# Substitutions in a nanobody against a DUF4926 protein

The surface this nanobody covers is built around a beta strand of a DUF4926 domain-containing protein from Cyanobacteriota. The strand offers backbone groups for hydrogen bonding and a mix of hydrophobic and polar side chains, with a short helical stretch nearby. All structures and binding outcomes here are computational predictions, and none has been measured in an experiment.

Target sequence: MSKKIKIGEQVTLVENLPDLGLFRGQVGTVVQEYEPGVYDVEFRFLSGRDQLIVTTLRSGMLMPLHPVKR

Starting nanobody sequence: QVQLQESGGGLVQAGDSLRLSCAASGRVTDDMALGWFRQAPGKEREFVAASGSKTIYADSVKGRFTISRNNAKNTVYLQMNSLKPEDTAVYYCVAIEFLDVSGPYYRTRIFYWGQGTQVTVSS

Predicted complex (target, then binder):
Amino acid sequence: MSKKIKIGEQVTLVENLPDLGLFRGQVGTVVQEYEPGVYDVEFRFLSGRDQLIVTTLRSGMLMPLHPVKR
Amino acid sequence: QVQLQESGGGLVQAGDSLRLSCAASGRVTDDMALGWFRQAPGKEREFVAASGSKTIYADSVKGRFTISRNNAKNTVYLQMNSLKPEDTAVYYCVAIEFLDVSGPYYRTRIFYWGQGTQVTVSS
């Protein structure tokens, strides 16, 4: 179940990170890759233009957003 | 939650100096980095300077801008010397909180932003 994740791509969380106020299904943007499968992901809160979270996550925490073409 | 309020912006001529201030309140700790970003019309917000474990400047402002910090007052300052028209922007104060979430690979940065103060440098 290896996913190809690229810098600039949108991804979703596959599980909650409640200490950060982030939840499964929340969308983030990949801003850096430190090594294969380890990414910085930027999350923006809908209610707060004054808060931005960047957190380092393994690929197993992320699902790329792929529209259903068929 | 962290609240940030900038002050000290204005209209000046090229070659002038300005000093920006930013008062931070709420859950502010000495371990947070405090700093400045700026956004010129039609451009993305860009890094200017930060005071944390180290002091870091953008290349475009090195030697002209100085960041300083008073932790007792939770206040950060930006002394801007030799201002140029390309320094014209809204200057945003930023506080950066660093958290270890879990495991050796999980590092989190939370950015809190002020509302901005306008700096306009005419030629």
């Amino acid at each position: 179940m290896s996913k190809k994740i690229k810098i600039g791509e949108q991804v979703t969380l596959v599980e909650n990170l409640p200490d950060l106020g982030l939840f499964r299904g929340q969308v983030g943007t990949v801003v850096q890759e430190y090594e294969p499968g380890v990414y910085d992901v930027e999350f923006r809160f809908l209610s707060g233009r004054d808060q931005l979270i960047v957190t380092t996550l393994r690929s197993g925490m992320l699902m790329p957003l792929h529209p259903v073409k068929r | 939650q962290v609240q940030l309020q900038e002050s000290g912006g204005g209209l000046v001529q090229a070659g002038d100096s300005l000093r920006l201030s930013c008062a931070a309140s709420g859950r502010v700790t000495d371990d947070m980095a405090l700093g400045w970003f700026r956004q010129a019309p039609g451009k993305e917000r860009e890094f200017v300077a930060a005071s944390g474990s180290k002091t870091i400047y953008a290349d475009s402002v090195k030697g002209r801008f100085t960041i300083s910090r008073n932790n007792a007052k939770n206040t950060v300052y930006l002394q801007m010397n030799s201002l140029k028209p390309e320094d014209t922007a809204v200057y945003y104060c930023v506080a950066i909180e660093f958290l270890d979430v879990s495991g050796p690979y999980y590092r989190t940065r939370i950015f809190y932003w002020g509302q901005g103060t306008q700096v306009t440098v005419s030629s």

Numbering runs sequentially along each chain and follows no antibody scheme. The binder's CDR3 loop lies along the target strand, with Arg107, Arg109, Phe111 and the framework residue Trp113 pairing backbone to backbone with target Thr56, Val54, Leu52 and Asp50, respectively. Every substitution is in the binder, and each mutant is compared with the parent, the best design up to that point.

## Phe111Gly

My guess, going by the model, is that Phe111Gly weakens binding. Binder Phe111 hydrogen-bonds to the backbone of target Leu52 and rests its ring against Leu52 and Val54. With glycine, the model cannot place the binder reliably. Losing the hydrophobic ring and loosening the backbone could both contribute. The parent stays.

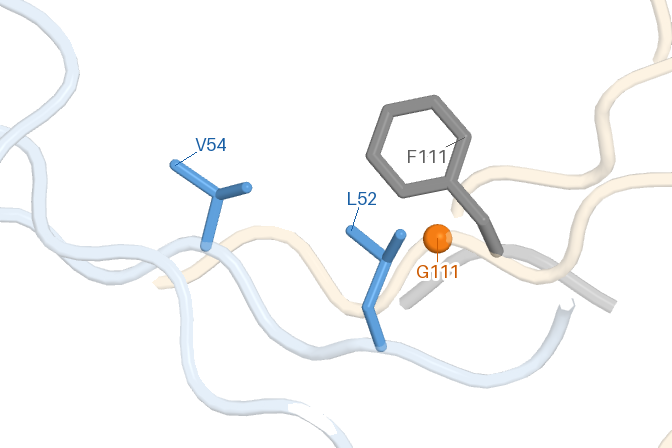
Phe111Gly beside target Leu52 and Val54, with the old side chain in gray, the new residue in orange and target residues in blue. In every panel, a dashed line is a polar contact in that particular model; some don't hold up in repeat predictions, and the text doesn't count them.

## Tyr106Ile and Tyr112Arg

With Tyr106Ile and Tyr112Arg, the binder's predicted affinity rises. Tyr106 leans on target Leu57, whereas isoleucine lies against Thr56 and Arg58 and pairs with the Thr56 backbone. Its beta-branched side chain favors an extended chain, which may suit this pairing. Arg112 keeps the tyrosine's contact with target Gln51 and adds a hydrogen bond to it.

The neighbors shift too. Binder Pro104 meets target Leu17 and Met61, Tyr105 leaves Arg58 for Leu17, and binder Arg107 loses a hydrogen bond to Thr56 while staying paired with its backbone. Neither substitution can be credited alone, and both pass into the new parent.

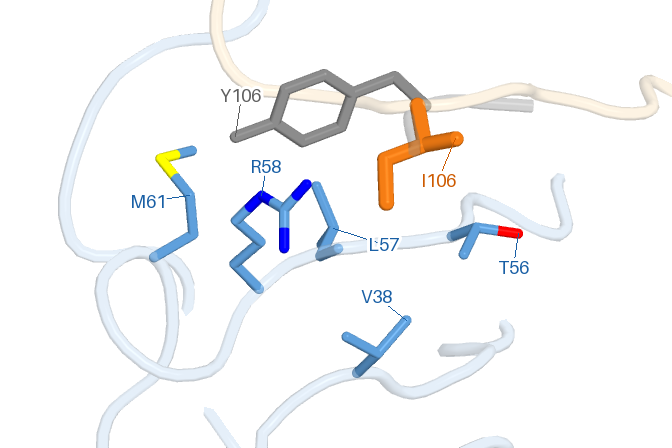
Tyr106Ile near target Thr56, Leu57 and Arg58.

## Arg107Ala and Arg112Pro

Once Arg107Ala and Arg112Pro are in the sequence, expected affinity is far lower. In the parent, Arg107 hydrogen-bonds to target Tyr34 and Arg112 to target Gln51. Neither replacement has a side chain able to do this, and proline may also distort the paired strand. No dependable binding arrangement emerges, and both are dropped.

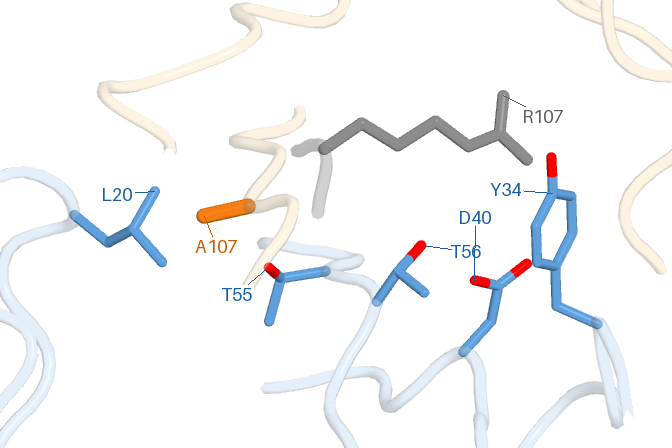
Arg107Ala near target Tyr34, Asp40 and Thr56.

## Phe111Gly in a different background

The sequence containing Phe111Gly, now alongside Ile106 and Arg112, is predicted to bind more loosely than its parent. The ring that covers target Leu52 and Val54 is gone, and the binder's position is again uncertain. The improvements elsewhere apparently cannot make up for it, so Phe111 stays.

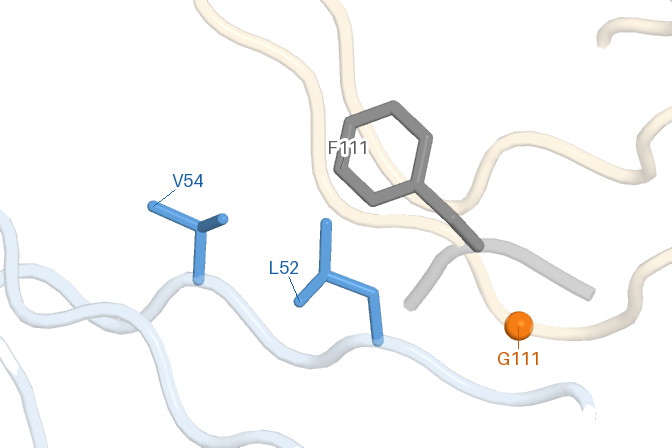
Phe111Gly laid onto the parent's pose, beside target Leu52 and Val54.

## Pro104Gly and Arg109Trp

The computed outcome of Pro104Gly with Arg109Trp is a more stable complex. Pro104 sits against target Leu17 and Met61, while glycine only grazes these and Leu57. Trp109 preserves the backbone pairing with target Val54 but gives up the arginine's side-chain contact there and its salt bridge to Asp40. Binder Arg107 gains contact with target Thr56.

The contacts, mostly losses, do not explain the improvement, though they suggest the salt bridge is dispensable. Both substitutions are carried forward.

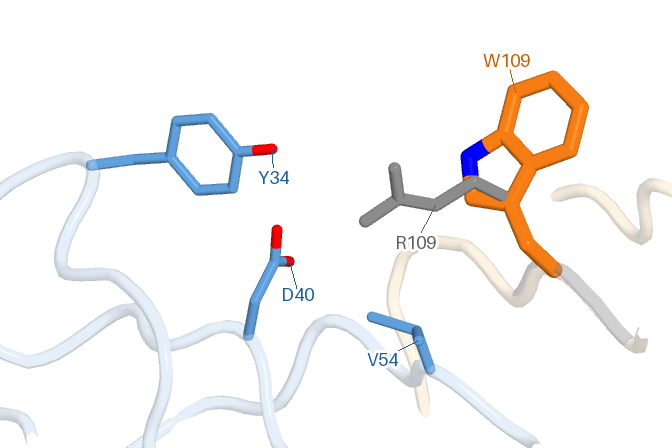
Arg109Trp near target Tyr34, Asp40 and Val54.

## Val101Gly

I expect from the model that Val101Gly strengthens binding. Neither residue makes lasting contact with the target at this CDR3 position, so the effect is presumably indirect. Glycine may let the loop turn more easily toward the target strand. This mutant becomes the parent.

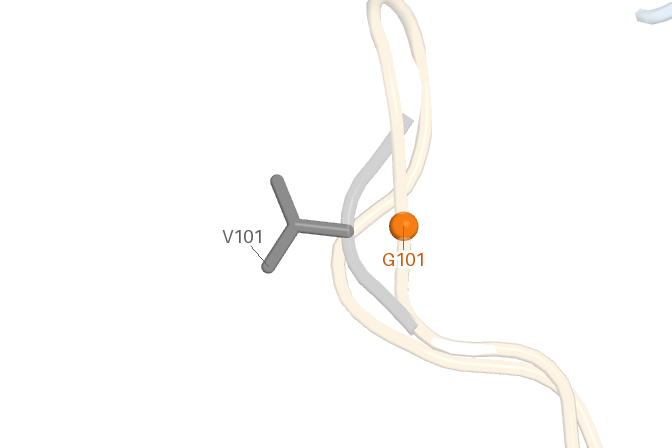
Val101Gly, with no target residue close enough to be drawn.

## Tyr105His and Phe111Leu

When Tyr105His and Phe111Leu modify the binder, its predicted affinity falls sharply. By now Tyr105 nestles among target Leu17, Asp19, Leu20 and Thr55, and hydrogen-bonds to Asp19. Histidine is shorter and more polar, so it may fill that site poorly, while leucine removes the aromatic ring from target Leu52. The mutant has no well-defined placement, and the blame cannot be divided. Neither change is kept.

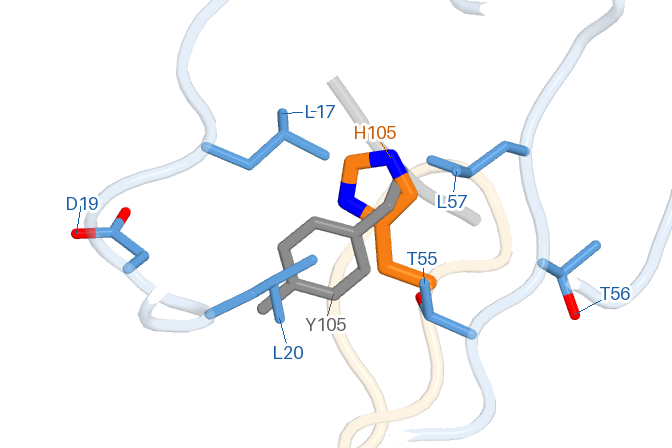
Tyr105His among target Leu17, Asp19, Leu20 and Thr55.

## Ile106Tyr and Thr108Glu

With Ile106Tyr and Thr108Glu in place, affinity is expected to be much lower. The first reverses an earlier substitution beside target Thr56 and Arg58. The second replaces a threonine that touches target Leu20 and hydrogen-bonds to Thr55, and a longer, charged side chain plausibly fits badly beside that leucine. The model finds no convincing complex, and the parent stands.

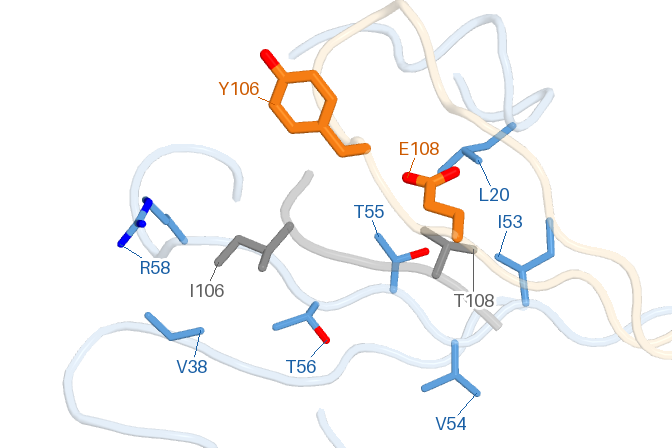
Ile106Tyr and Thr108Glu laid onto the parent's pose, near target Leu20, Thr55, Thr56 and Arg58.

## Ile106Tyr and Ile110Val

The sequence containing Ile106Tyr and Ile110Val binds far more loosely in the model, which cannot settle on its position. Ile110 lies against target Gln51 and Ile53, and valine offers less hydrophobic reach. Both mutants that restore Tyr106 fare badly, hinting that isoleucine suits the site beside target Thr56, but each carries a second change. Both isoleucines remain.

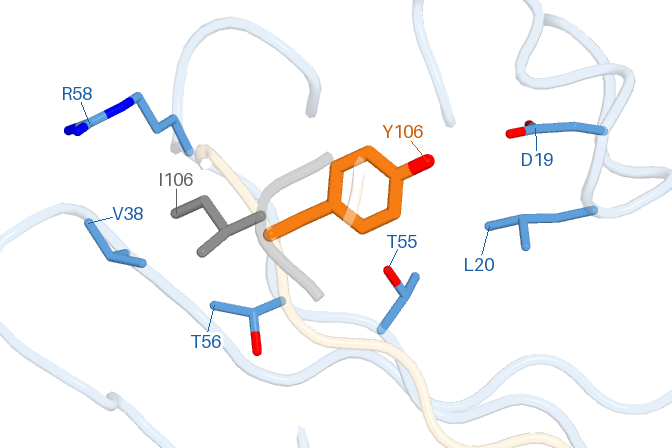
Ile106Tyr near target Val38, Thr56 and Arg58.

## Trp109Met and Arg112His

The predicted effect of Trp109Met with Arg112His is to destabilize the complex. Methionine keeps the backbone pairing with target Val54 and adds side-chain contact. Histidine still touches target Gln51 but lacks the arginine's hydrogen bond. That loss could outweigh the added contact, although the two effects are not separated. The parent is retained.

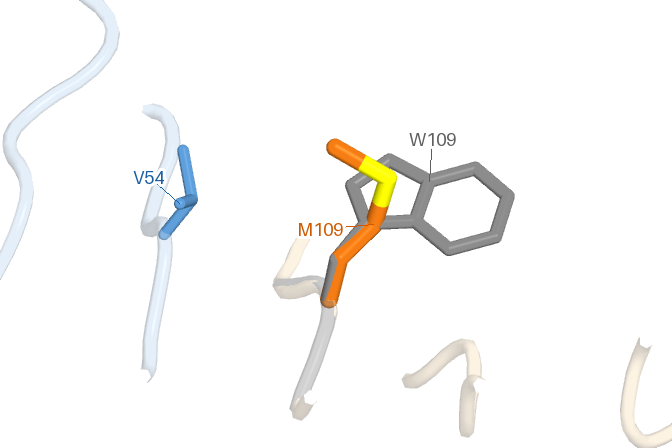
Trp109Met beside target Val54.

## Ile110Leu and Arg112Asn

My reading of the prediction is that Ile110Leu with Arg112Asn weakens binding. Leucine holds on to target Ile53 but loses Gln51, perhaps because it branches farther from the backbone. Asn112 both touches and hydrogen-bonds to target Gln51, as arginine does, so that bond alone is not enough to protect this mutant. Both substitutions are set aside.

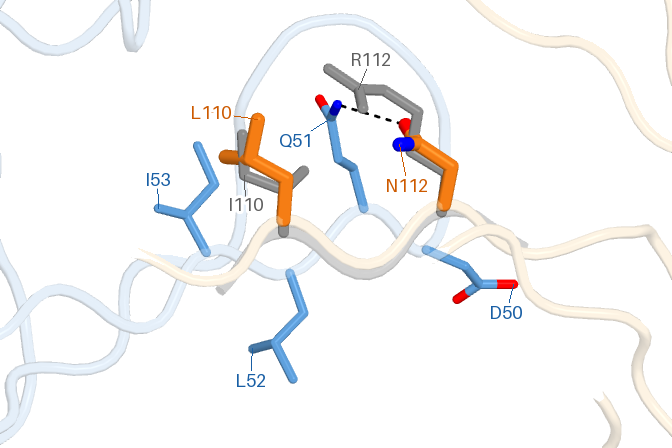
Ile110Leu and Arg112Asn along target Asp50, Gln51, Leu52 and Ile53.

## Thr108Ile and Phe111Tyr

Through Thr108Ile and Phe111Tyr, the binder's computed affinity drops steeply. Isoleucine keeps threonine's branching but has no hydroxyl to hydrogen-bond with target Thr55, while tyrosine adds a hydroxyl to the ring over target Leu52. The binder cannot be placed with any certainty, so either could be responsible. The parent is unchanged.

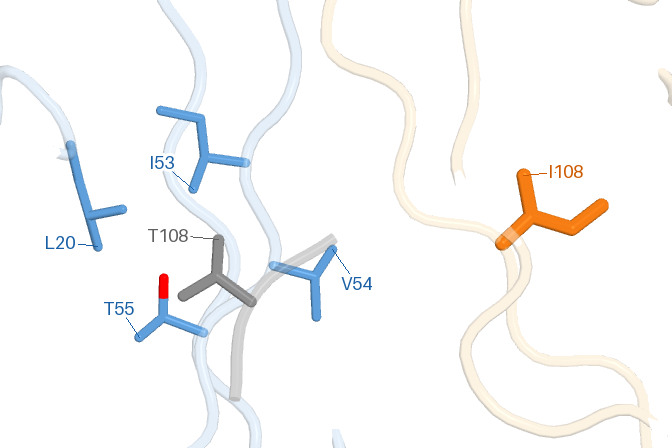
Thr108Ile laid onto the parent's pose, near target Leu20, Ile53 and Thr55.

## Ile110His and Phe111Leu

Once Ile110His and Phe111Leu are introduced, predicted affinity is far lower. A polar ring replaces the hydrophobic side chain against target Gln51 and Ile53, and the aromatic contact with target Leu52 goes too. Disturbing these adjacent positions together may undermine the strand pairing, and no reliable arrangement is found. Neither is adopted.

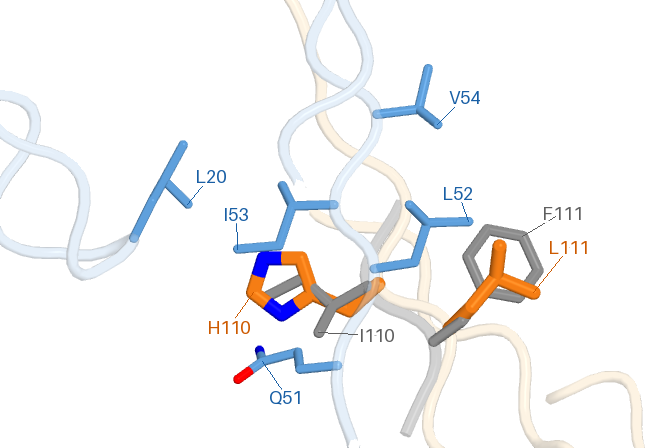
Ile110His and Phe111Leu near target Gln51, Leu52 and Ile53.

## Trp109Pro

The sequence containing Trp109Pro is predicted to bind much more loosely, with no clear position on the target. Arginine, tryptophan and methionine all pair with the backbone of target Val54 from here. Proline has no amide hydrogen to donate and restricts the chain's shape, so it probably breaks the pairing near its middle. Trp109 stays.

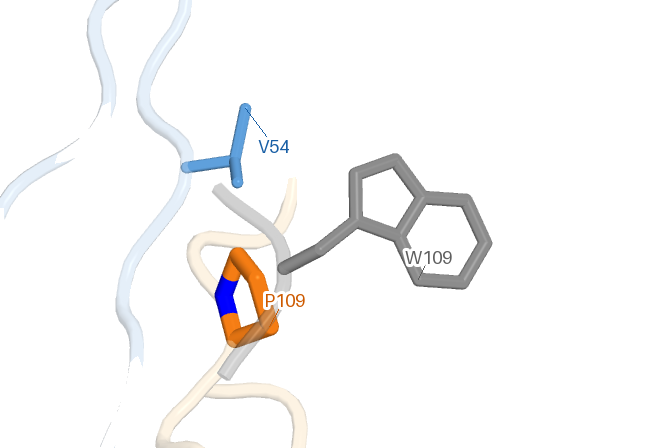
Trp109Pro laid onto the parent's pose, beside target Val54.

## Gly104Leu and Tyr105Met

The modelled outcome of Gly104Leu with Tyr105Met is a much less stable complex. Where glycine only skims the target, leucine pairs with the backbone of target Arg58 and touches Arg58, Gly60 and Met61. Binder Ile106 also gains target Val38, and binder Trp113 gains Gln51.

Methionine, however, lies against target Leu17, Thr55 and Leu57, giving up the tyrosine's contact with Leu20 and its hydrogen bond to Asp19. Losing that hold on the helix may cost more than the new contacts return. Both changes are discarded.

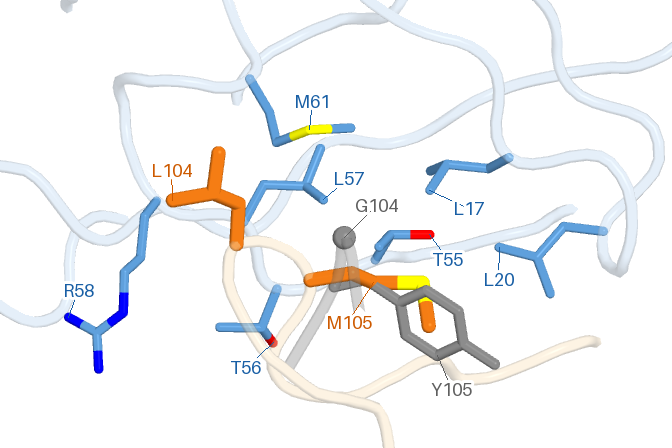
Gly104Leu and Tyr105Met near target Leu17, Leu20, Leu57, Arg58 and Met61.

## Gly104Arg and Phe111Tyr

My guess from the model is that Gly104Arg with Phe111Tyr leaves binding about the same. Arginine reaches beyond glycine to form a salt bridge with target Glu15 and lean on Leu17. Tyrosine preserves both the backbone pairing and the ring contact with target Leu52. Its tolerance here points to Thr108Ile as the likelier problem in the earlier pair, unless Arg104 is masking a cost. The parent stays.

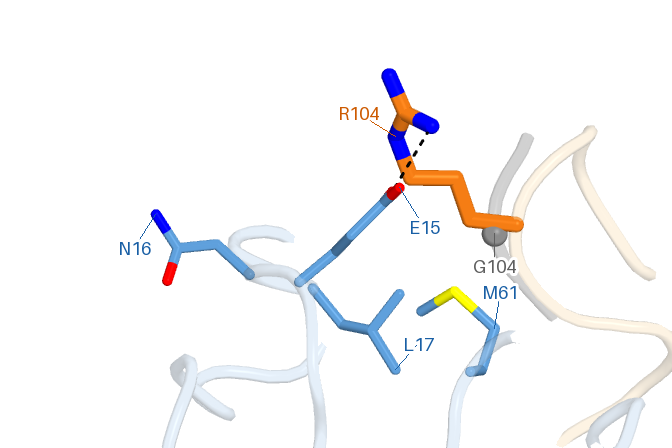
Gly104Arg near target Glu15, Asn16 and Leu17.

## Ser53Lys and Asp100Ser

With Ser53Lys in CDR2 and Asp100Ser in CDR3, the binder's predicted affinity rises. Neither position holds a steady contact with the target before or after, so the interface does not explain the gain. Both make the binder more positive, which might alter long-range electrostatics or loop shape. The pair is carried forward.

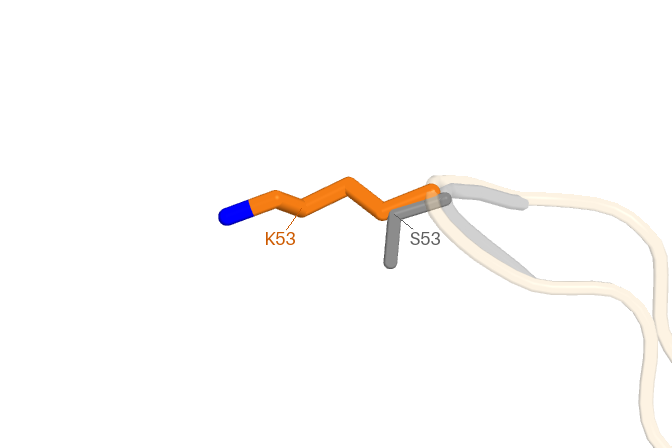
Ser53Lys in the binder, with no target residue close enough to be drawn.

## Gly104Arg and Phe111Trp

Once Gly104Arg and Phe111Trp are in the sequence, expected affinity is far lower. Arg104 again forms a salt bridge with target Glu15 and touches Leu17, and it now hydrogen-bonds to the Asn16 backbone. Trp111 keeps the phenylalanine's pairing and contact with target Leu52, so the contacts show no obvious defect. Because Arg104 is tolerated alongside Tyr111, the bulkier tryptophan is the likelier cause, though the parent has also changed since then. Neither is kept.

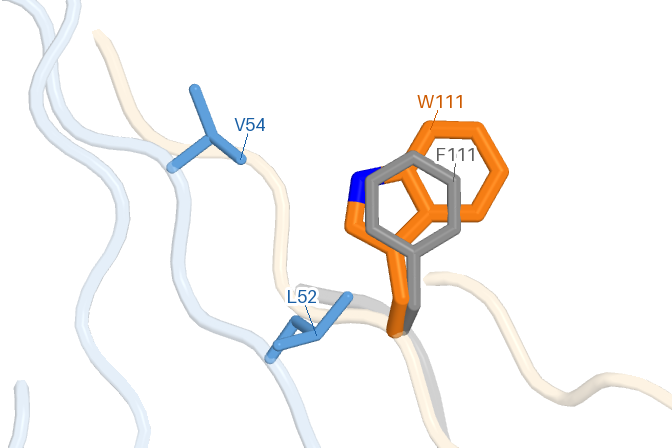
Phe111Trp beside target Leu52 and Val54.

## The final design

The best design carries Ser53Lys, Asp100Ser, Val101Gly, Pro104Gly, Tyr106Ile, Arg109Trp and Tyr112Arg. It is predicted to bind far better than the starting nanobody, although the modelled interface is only moderately certain. In it, binder framework residue Arg45 forms a salt bridge with target Asp50, while binder Arg112 sits close to the like charge of target Arg49.

Final sequence: QVQLQESGGGLVQAGDSLRLSCAASGRVTDDMALGWFRQAPGKEREFVAASGKKTIYADSVKGRFTISRNNAKNTVYLQMNSLKPEDTAVYYCVAIEFLSGSGGYIRTWIFRWGQGTQVTVSS

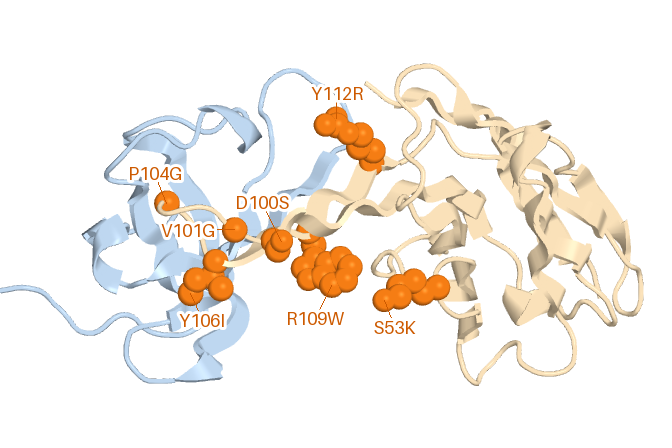
The whole final complex, with the target in pale blue, the binder in pale orange and the side chains that differ from the start as orange spheres.

## What this target wants from a binder

Above all, the predictions favor an extended binder strand, from Ile106 to Trp113, paired with the backbone of target Thr56, Val54, Leu52 and Asp50.

Along it they favor beta-branched hydrophobic residues at 106 and 110, a small hydroxyl side chain at 108 for target Thr55, and phenylalanine or possibly tyrosine at 111 over target Leu52. The best design has arginine at 107 against target Thr56, tryptophan at 109, and arginine at 112 for target Gln51. Just before the strand, Tyr105 supplies a ring for target Leu17 and Leu20 and a hydroxyl for Asp19. Glycine at 101 helps without steady target contact, and extra contacts from 104 bring no net gain in the pairs tried.

The predictions argue against proline within the paired strand and glycine at 111. Leucine or tryptophan at 111 and replacements at 105, 108 and 110 also look unfavorable, though these appear only in double mutants and their individual costs remain uncertain.